Designing a nanobody against a Mesorhizobium AsnC/Lrp ligand-binding domain

The target is a ligand-binding domain protein of the AsnC/Lrp family of transcription regulators, from Mesorhizobium. Every structure and outcome here is computed, and none is measured.

Target sequence: MIQAGKTGLDDFMSISDERPIGCPQTVIVEVTAKSGKLDLLDGMKRRFLNCPQVQQCYHVTGEADFILLINTRDMGEYTSLTRQLFFKEGNVKSFRTCVIMEEVKSVGPIPL

Starting nanobody: EVQLVESGGGLVQAGGSLRLSCVASGINVELQLLAWYRQPPGNERDWVATILGGITYYADSVKGRFTVSRDNAKNTLYLQMNSLEPEDTATYYCWDVDSFIWGQGTLVTVSS

Modelled complex:
């Protein structure tokens, strides 16, 4: 039940046949943790793993601690998701959203 | 300290127009992921529009009627609302997504 409210629409029952296909909003998100403690980072990893919109999650070196690839239906879903995913998560210090303008190269062969 | 101050709300008849302003301090509107949300009376906040790096995104219910813009010299985000309908009645909020800072809101009432 995604947009159901008290305004009188019952459960949204015909969803699977009418959902848009092939037009997800895709963003890359850099996430910086408040603490590097392993139990807190593991908690963040579990939250990201359990979020269906998080398509990829990498624990990285450098200024950011995680790089996420997030798919949503539109930017509205994404901006609302940031509250649940990052604001509610106690160990997130900051995040930065990068909208993909063009996939210049997606999946290439591994050089030998 | 991040602050966002909305203004420009008021009473307007259906079919009319309003321009809302969100004056920012403590952030640079050019570089931030910023959004407009609205809260109809007795309802939850709904996403209206998002801007990042000059790219704008709109909820389906407002596409073609609302336009987001910014004035970087005044550090101000705008929402131009045209062809207003009674269903657009709400308190409108500006939101800095990265900092989770909301403005105080500005009330828009559209009479039929």
């Amino acid at each position: 039940m995604i947009q159901a409210g008290k305004t009188g629409l019952d459960d949204f029952m015909s969803i699977s046949d009418e959902r848009p296909i092939g037009c997800p909003q895709t963003v890359i998100v850099e996430v910086t943790a408040k603490s590097g403690k392993l139990d807190l980072l593991d908690g963040m990893k579990r939250r990201f793993l359990n979020c269906p919109q998080v398509q990829q999650c990498y624990h990285v070196t450098g200024e950011a601690d995680f790089i996420l690839l997030i798919n949503t239906r539109d930017m509205g879903e994404y901006t609302s998701l940031t509250r649940q995913l990052f604001f509610k998560e106690g160990n997130v210090k900051s995040f930065r959203t990068c909208v993909i303008m063009e996939e210049v190269k997606s999946v290439g062969p591994i050089p030998l | 300290e991040v602050q966002l101050v909305e203004s420009g709300g008021g009473l307007v008849q259906a079919g009319g127009s309003l321009r809302l302003s969100c004056v920012a301090s403590g952030i640079n509107v050019e570089l931030q992921l910023l959004a407009w949300y609205r809260q109809p009376p007795g309802n939850e906040r709904d996403w209206v529009a998002t801007i990042l790096g000059g790219i704008t995104y709109y909820a389906d219910s407002v596409k073609g009627r609302f336009t987001v813009s910014r004035d970087n010299a005044k550090n101000t985000l705008y929402l131009q609302m045209n062809s207003l309908e009674p269903e657009d009645t709400a308190t409108y909020y500006c939101w800095d997504v990265d900092s989770f800072i909301w403005g105080q809101g500005t009330l828009v009432t559209v009479s039929s």

Numbering runs sequentially along each chain, without an antibody scheme. The starting binder covers a target helix and the strand beside it. On the helix, binder W47, T50 and Y57 meet target M75, while binder Y37, W95 and V97 meet target T79. Toward the strand and the loop beyond, binder L33, L52 and I55 cover target T97, V99 and M101. Each design is built on and compared with the best so far, called the incumbent.

1. Binder L33 in CDR1 rests on target T97, and I55 in CDR2 on target M101. Is L33Q+I55W a tighter or a looser binder? Prediction: looser. No reliable pose emerges. Added polarity at 33 or bulk at 55 could be responsible.

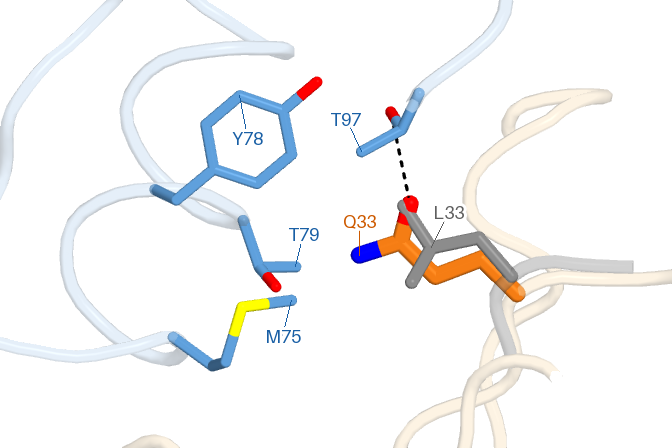
L33Q near target M75, Y78, T79 and T97, with the old side chain gray, the new one orange and target residues blue. Throughout, dashed lines are the polar contacts of just the one model drawn; the discussion ignores those that don't recur across predictions.

2. Is L33R, replacing the same leucine against target T97, a favourable change? Prediction: no, strongly unfavourable. The binding position becomes uncertain, perhaps because a long, charged side chain suits this spot poorly.

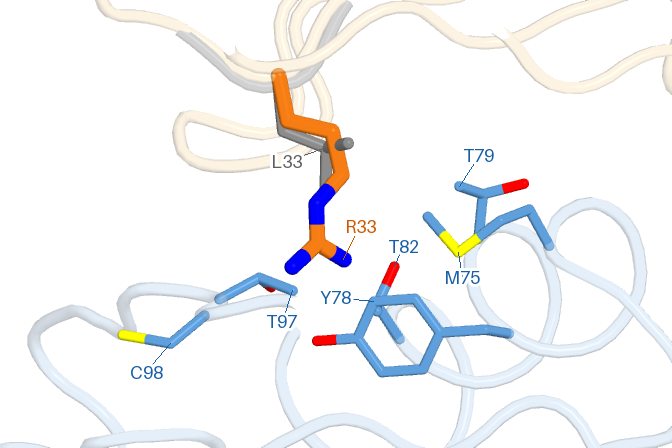
L33R, overlaid on the earlier pose, near target M75, Y78, T79 and T97.

3. Binder T50 in CDR2 touches target M75 and T79. Should T50D enhance or reduce affinity? Prediction: reduce it. The complex has no dependable arrangement. Burying a charge beside methionine is probably costly.

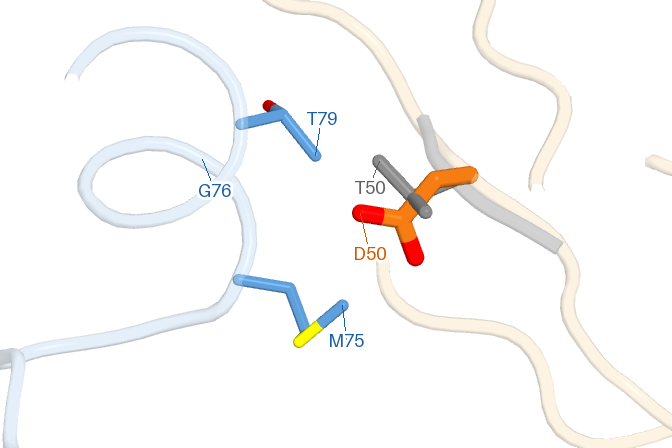
T50D, overlaid on the earlier pose, near target M75, G76 and T79.

4. Binder L52 in CDR2 lies against target T97 and V99. How does L52P affect engagement? Prediction: it weakens it. No convincing pose is found. Proline has less reach and may distort the loop.

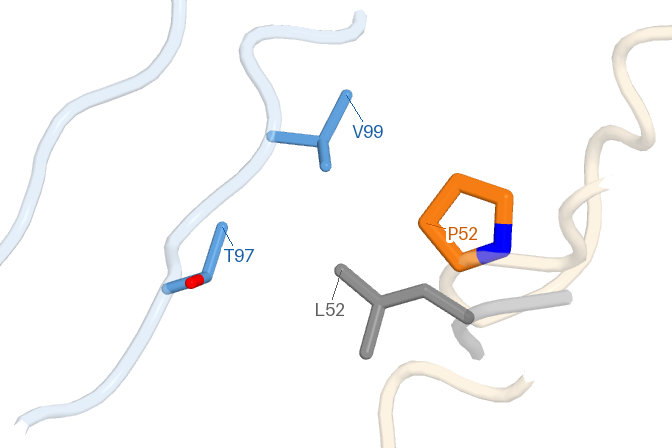
L52P near target T97 and V99.

5. Binder Y57 in CDR2 leans on target M75. True or false: Y57E boosts affinity? Prediction: false, affinity falls. The placement is uncertain, plausibly because glutamate cannot cover methionine as a ring does.

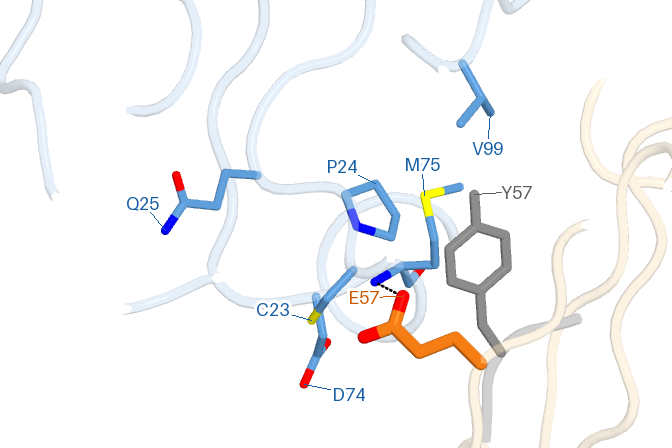
Y57E near target Q25, D74, M75 and V99.

6. Binder T50 sits against target M75 and T79. Does T50I bind more tightly or more loosely? Prediction: far more tightly, and it becomes the incumbent. Isoleucine keeps both partners, although binder W47 loses target M75. Exchanging a hydroxyl for more hydrocarbon probably fills this largely nonpolar spot better.

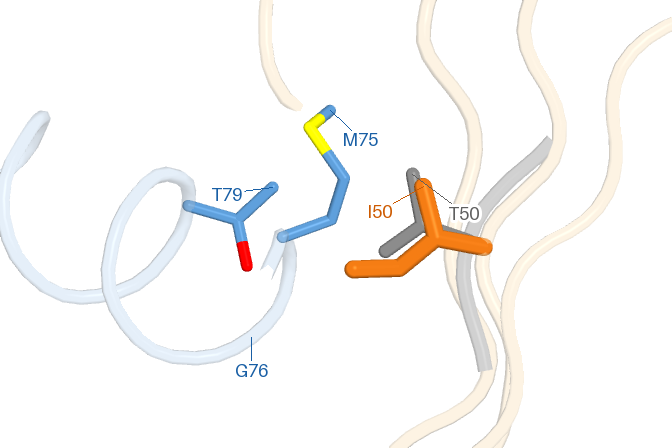
T50I near target M75, G76 and T79.

7. Binder L52 touches target T97 and V99, and F100 in CDR3 touches target T82, R83, F86, F87 and F95. Is L52I+F100D favourable? Prediction: yes, and both changes carry forward. I52 keeps the same partners. D100 retains only target R83 and F87, but forms a salt bridge with the arginine. That pairing may outweigh the lost packing, though either change could supply the gain.

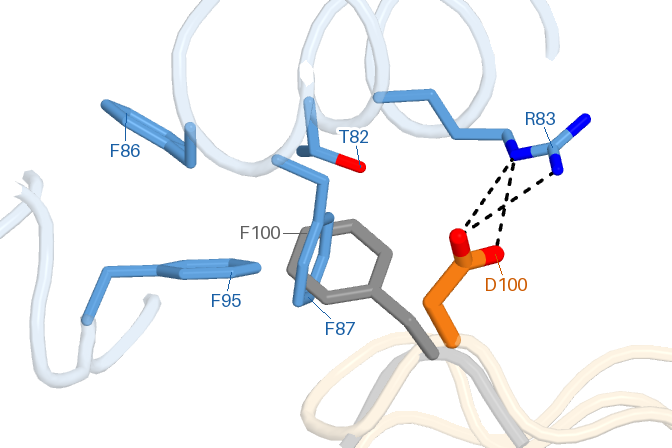
F100D near target T82, R83, F86, F87 and F95.

8. Binder I52 covers target T97 and V99, while D98 in CDR3 grazes target F87 and F95. Is I52L+D98L expected to enhance or reduce affinity? Prediction: reduce it sharply. L52 keeps those partners and L98 meets target F95, but binder L33 loses target T97 and binder V97 loses target T82. The interface may shift, and neither change can be singled out.

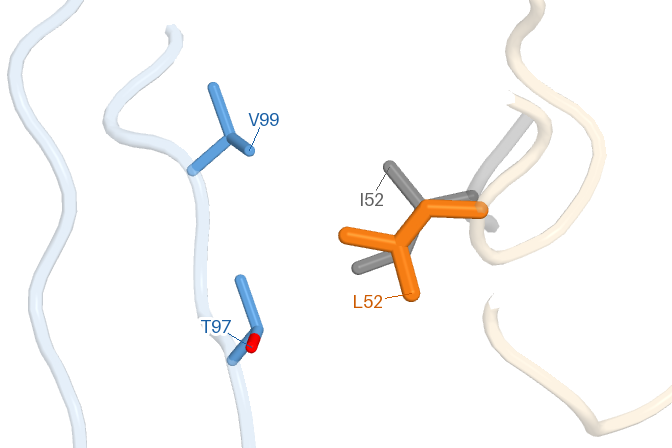
I52L near target T97 and V99.

9. In CDR3, binder W95 rests on target T79 and R83, and S99 brushes target F87. What does W95Q+S99P do to engagement? Prediction: it weakens it greatly. Q95 only skims target R83, P99 still brushes F87, and binder V97 loses target T82. A new hydrogen bond from binder Y37 to target R83 does not compensate. Losing the broad ring may be the cause, or proline may reshape the loop.

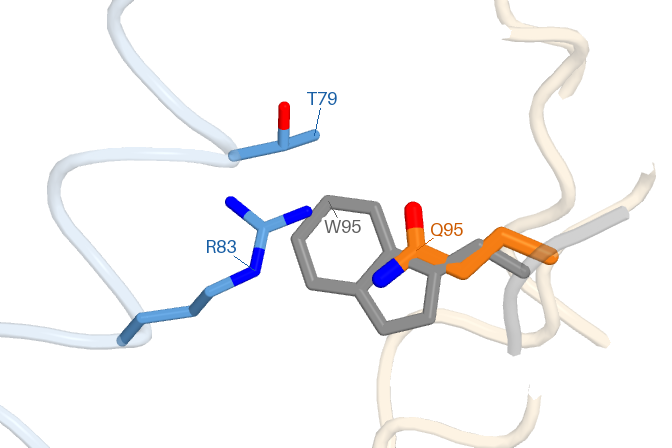
W95Q near target T79 and R83.

10. In the incumbent, binder L33 touches target Y78 and T97, and Y57 touches target Q25 and M75. True or false: L33G+Y57F raises affinity? Prediction: false, it drops steeply. F57 keeps both partners and adds target V99, whereas G33 makes no lasting contact. A gap left by the leucine is the likelier cause.

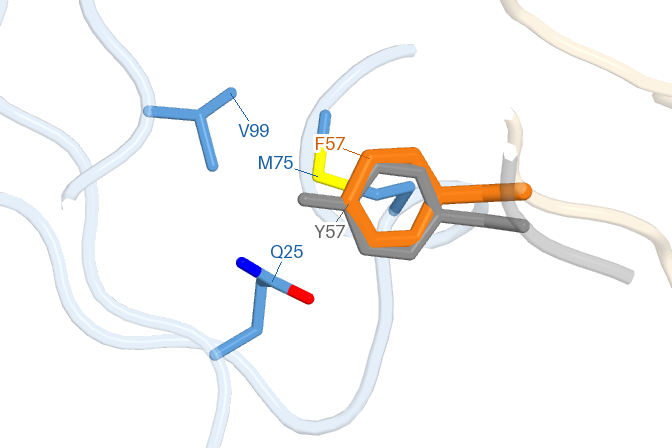
Y57F near target Q25, M75 and V99.

11. Binder D100 pairs with target R83 and touches F87. Is D100Y tighter or looser? Prediction: much looser. Tyrosine touches both and hydrogen-bonds to R83, but the salt bridge disappears and binder W95 loses that arginine. Binder D98 gains hydrogen bonds to target T97, to no net benefit. This single change suggests that the charge at 100 matters.

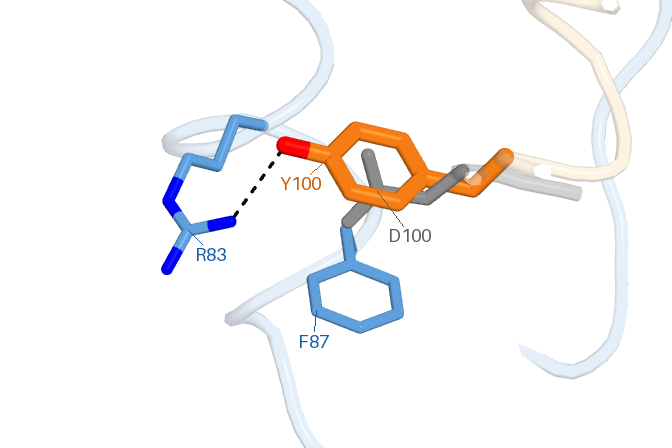
D100Y near target R83 and F87.

12. Binder I50 contacts target M75 and T79, and Y57 contacts target Q25 and M75. Would I50T+Y57D be favourable? Prediction: no, very unfavourable. T50 keeps only M75. D57 forms a salt bridge with target R19 and a hydrogen bond to the M75 backbone, but approaches the like-charged target D74. Undoing the gain of design 6 probably costs much, and repulsion may add to it.

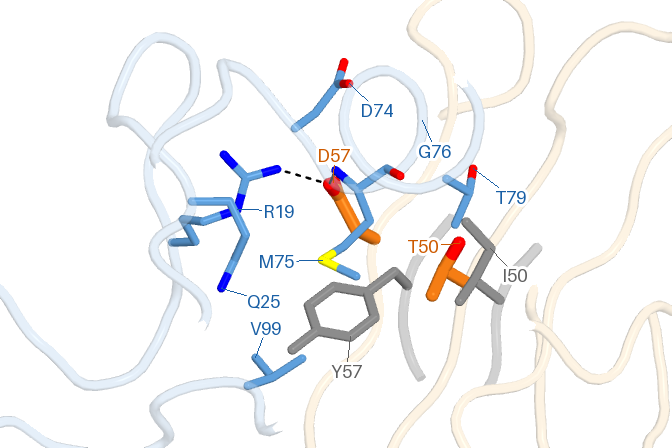
I50T+Y57D near target R19, Q25, D74, M75 and T79.

13. Binder I52 lies on target T97 and V99, and I55 on target M101. Should I52F+I55G enhance or reduce affinity? Prediction: reduce it. F52 keeps both partners, while G55 has no stable contact. Uncovering M101 may explain the loss, though the larger ring could also fit poorly.

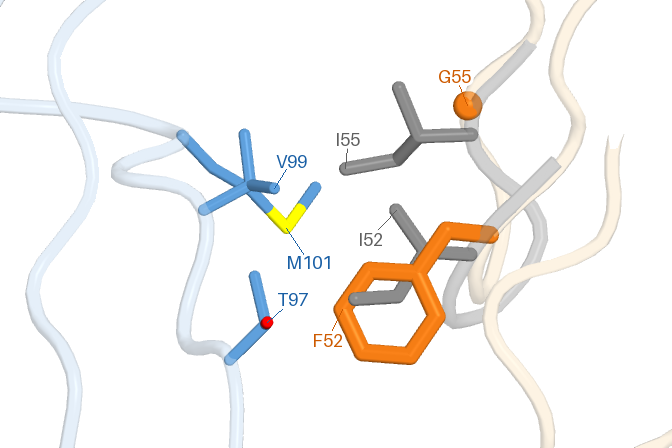
I52F+I55G near target T97, V99 and M101.

14. Binder Y57 meets target Q25 and M75. How does Y57F alone affect engagement? Prediction: it stays about the same, so the incumbent keeps Y57. F57 touches target M75 and V99. The hydroxyl appears dispensable, which points to L33G as the main cost in design 10.

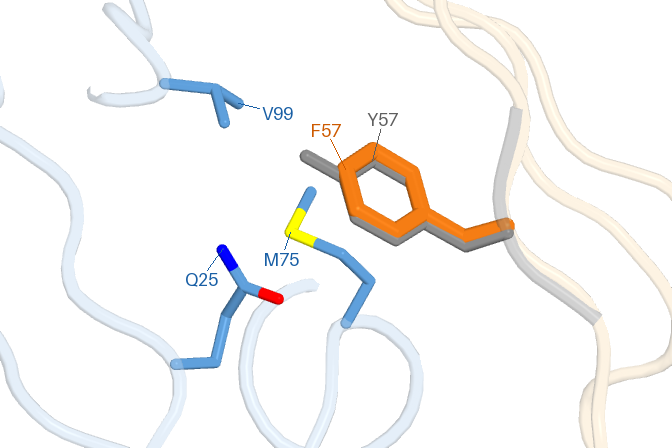
Y57F near target Q25, M75 and V99.

15. Binder D98 makes only glancing contact with target F87 and F95. True or false: D98Y boosts affinity? Prediction: true, and it becomes the incumbent. Y98 lies along target F95, R96 and T97 and hydrogen-bonds to the T97 backbone, while binder L33 loses its packing on T97. Tyrosine probably suits this strand by offering both a flat surface and a hydrogen-bonding group.

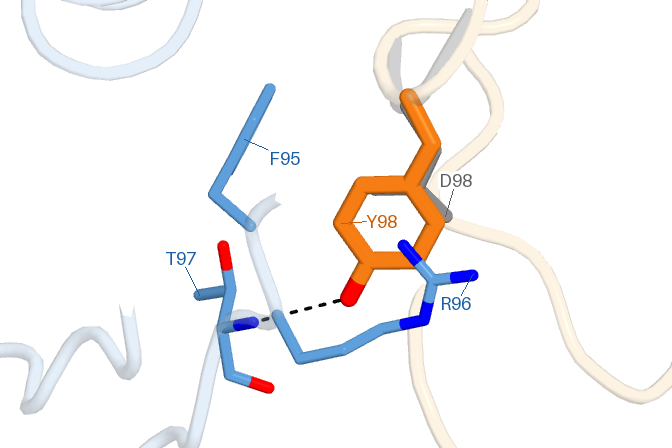
D98Y near target F95, R96 and T97.

16. Binder L33 now only grazes target M75, Y78, T79 and T97. Is L33S tighter or looser? Prediction: far looser, so L33 stays. Serine makes no persistent contact. Binder I50 loses target T79, and binder V97 loses target T79 and T82 while gaining F95. The leucine may support its neighbours despite touching the target so lightly.

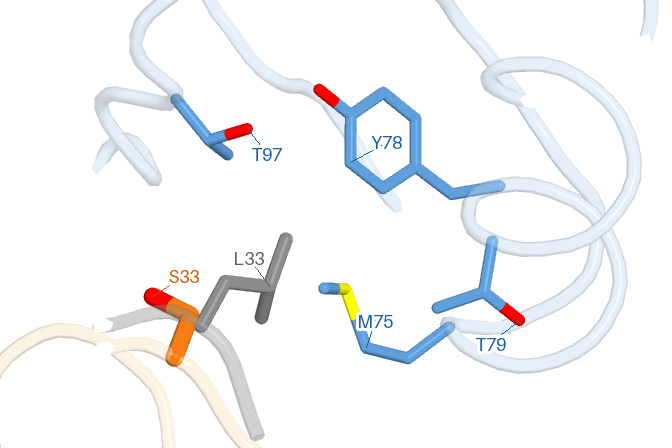
L33S near target M75, Y78, T79 and T97.

The best overall is design 15, which carries T50I+L52I+D98Y+F100D. It is predicted to bind far better than the start, with a confidently modelled interface.

Final nanobody: EVQLVESGGGLVQAGGSLRLSCVASGINVELQLLAWYRQPPGNERDWVAIIIGGITYYADSVKGRFTVSRDNAKNTLYLQMNSLEPEDTATYYCWDVYSDIWGQGTLVTVSS

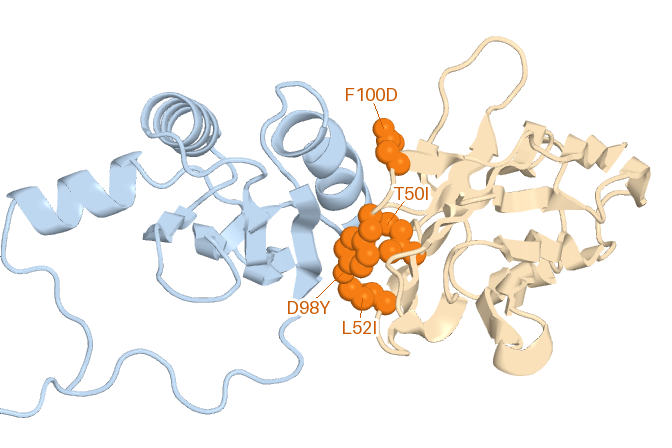
The final complex, with the target pale blue, the binder pale orange and side chains that differ from the start as orange spheres.

For this target, the predictions favor a nonpolar core with a few well-placed polar contacts. Target M75 and T79 are best covered by isoleucine at binder position 50, with an aromatic ring at 57 beside M75. Target R83 suits aspartate at binder 100, and the target strand from F95 to T97 suits tyrosine at binder 98. Leucine is preferred at binder 33, even when its direct contacts look slight.

The predictions also favor keeping binder I52 and I55 over target T97, V99 and M101, and binder W95 over target T79 and R83, though that evidence comes mostly from paired changes. Binder Y37, W47 and V97 complete the contact with the helix but are never varied. The changes to avoid are acids at binder 50 or 57, small, polar or charged residues at 33, proline at 52, and loss of the negative charge at 100.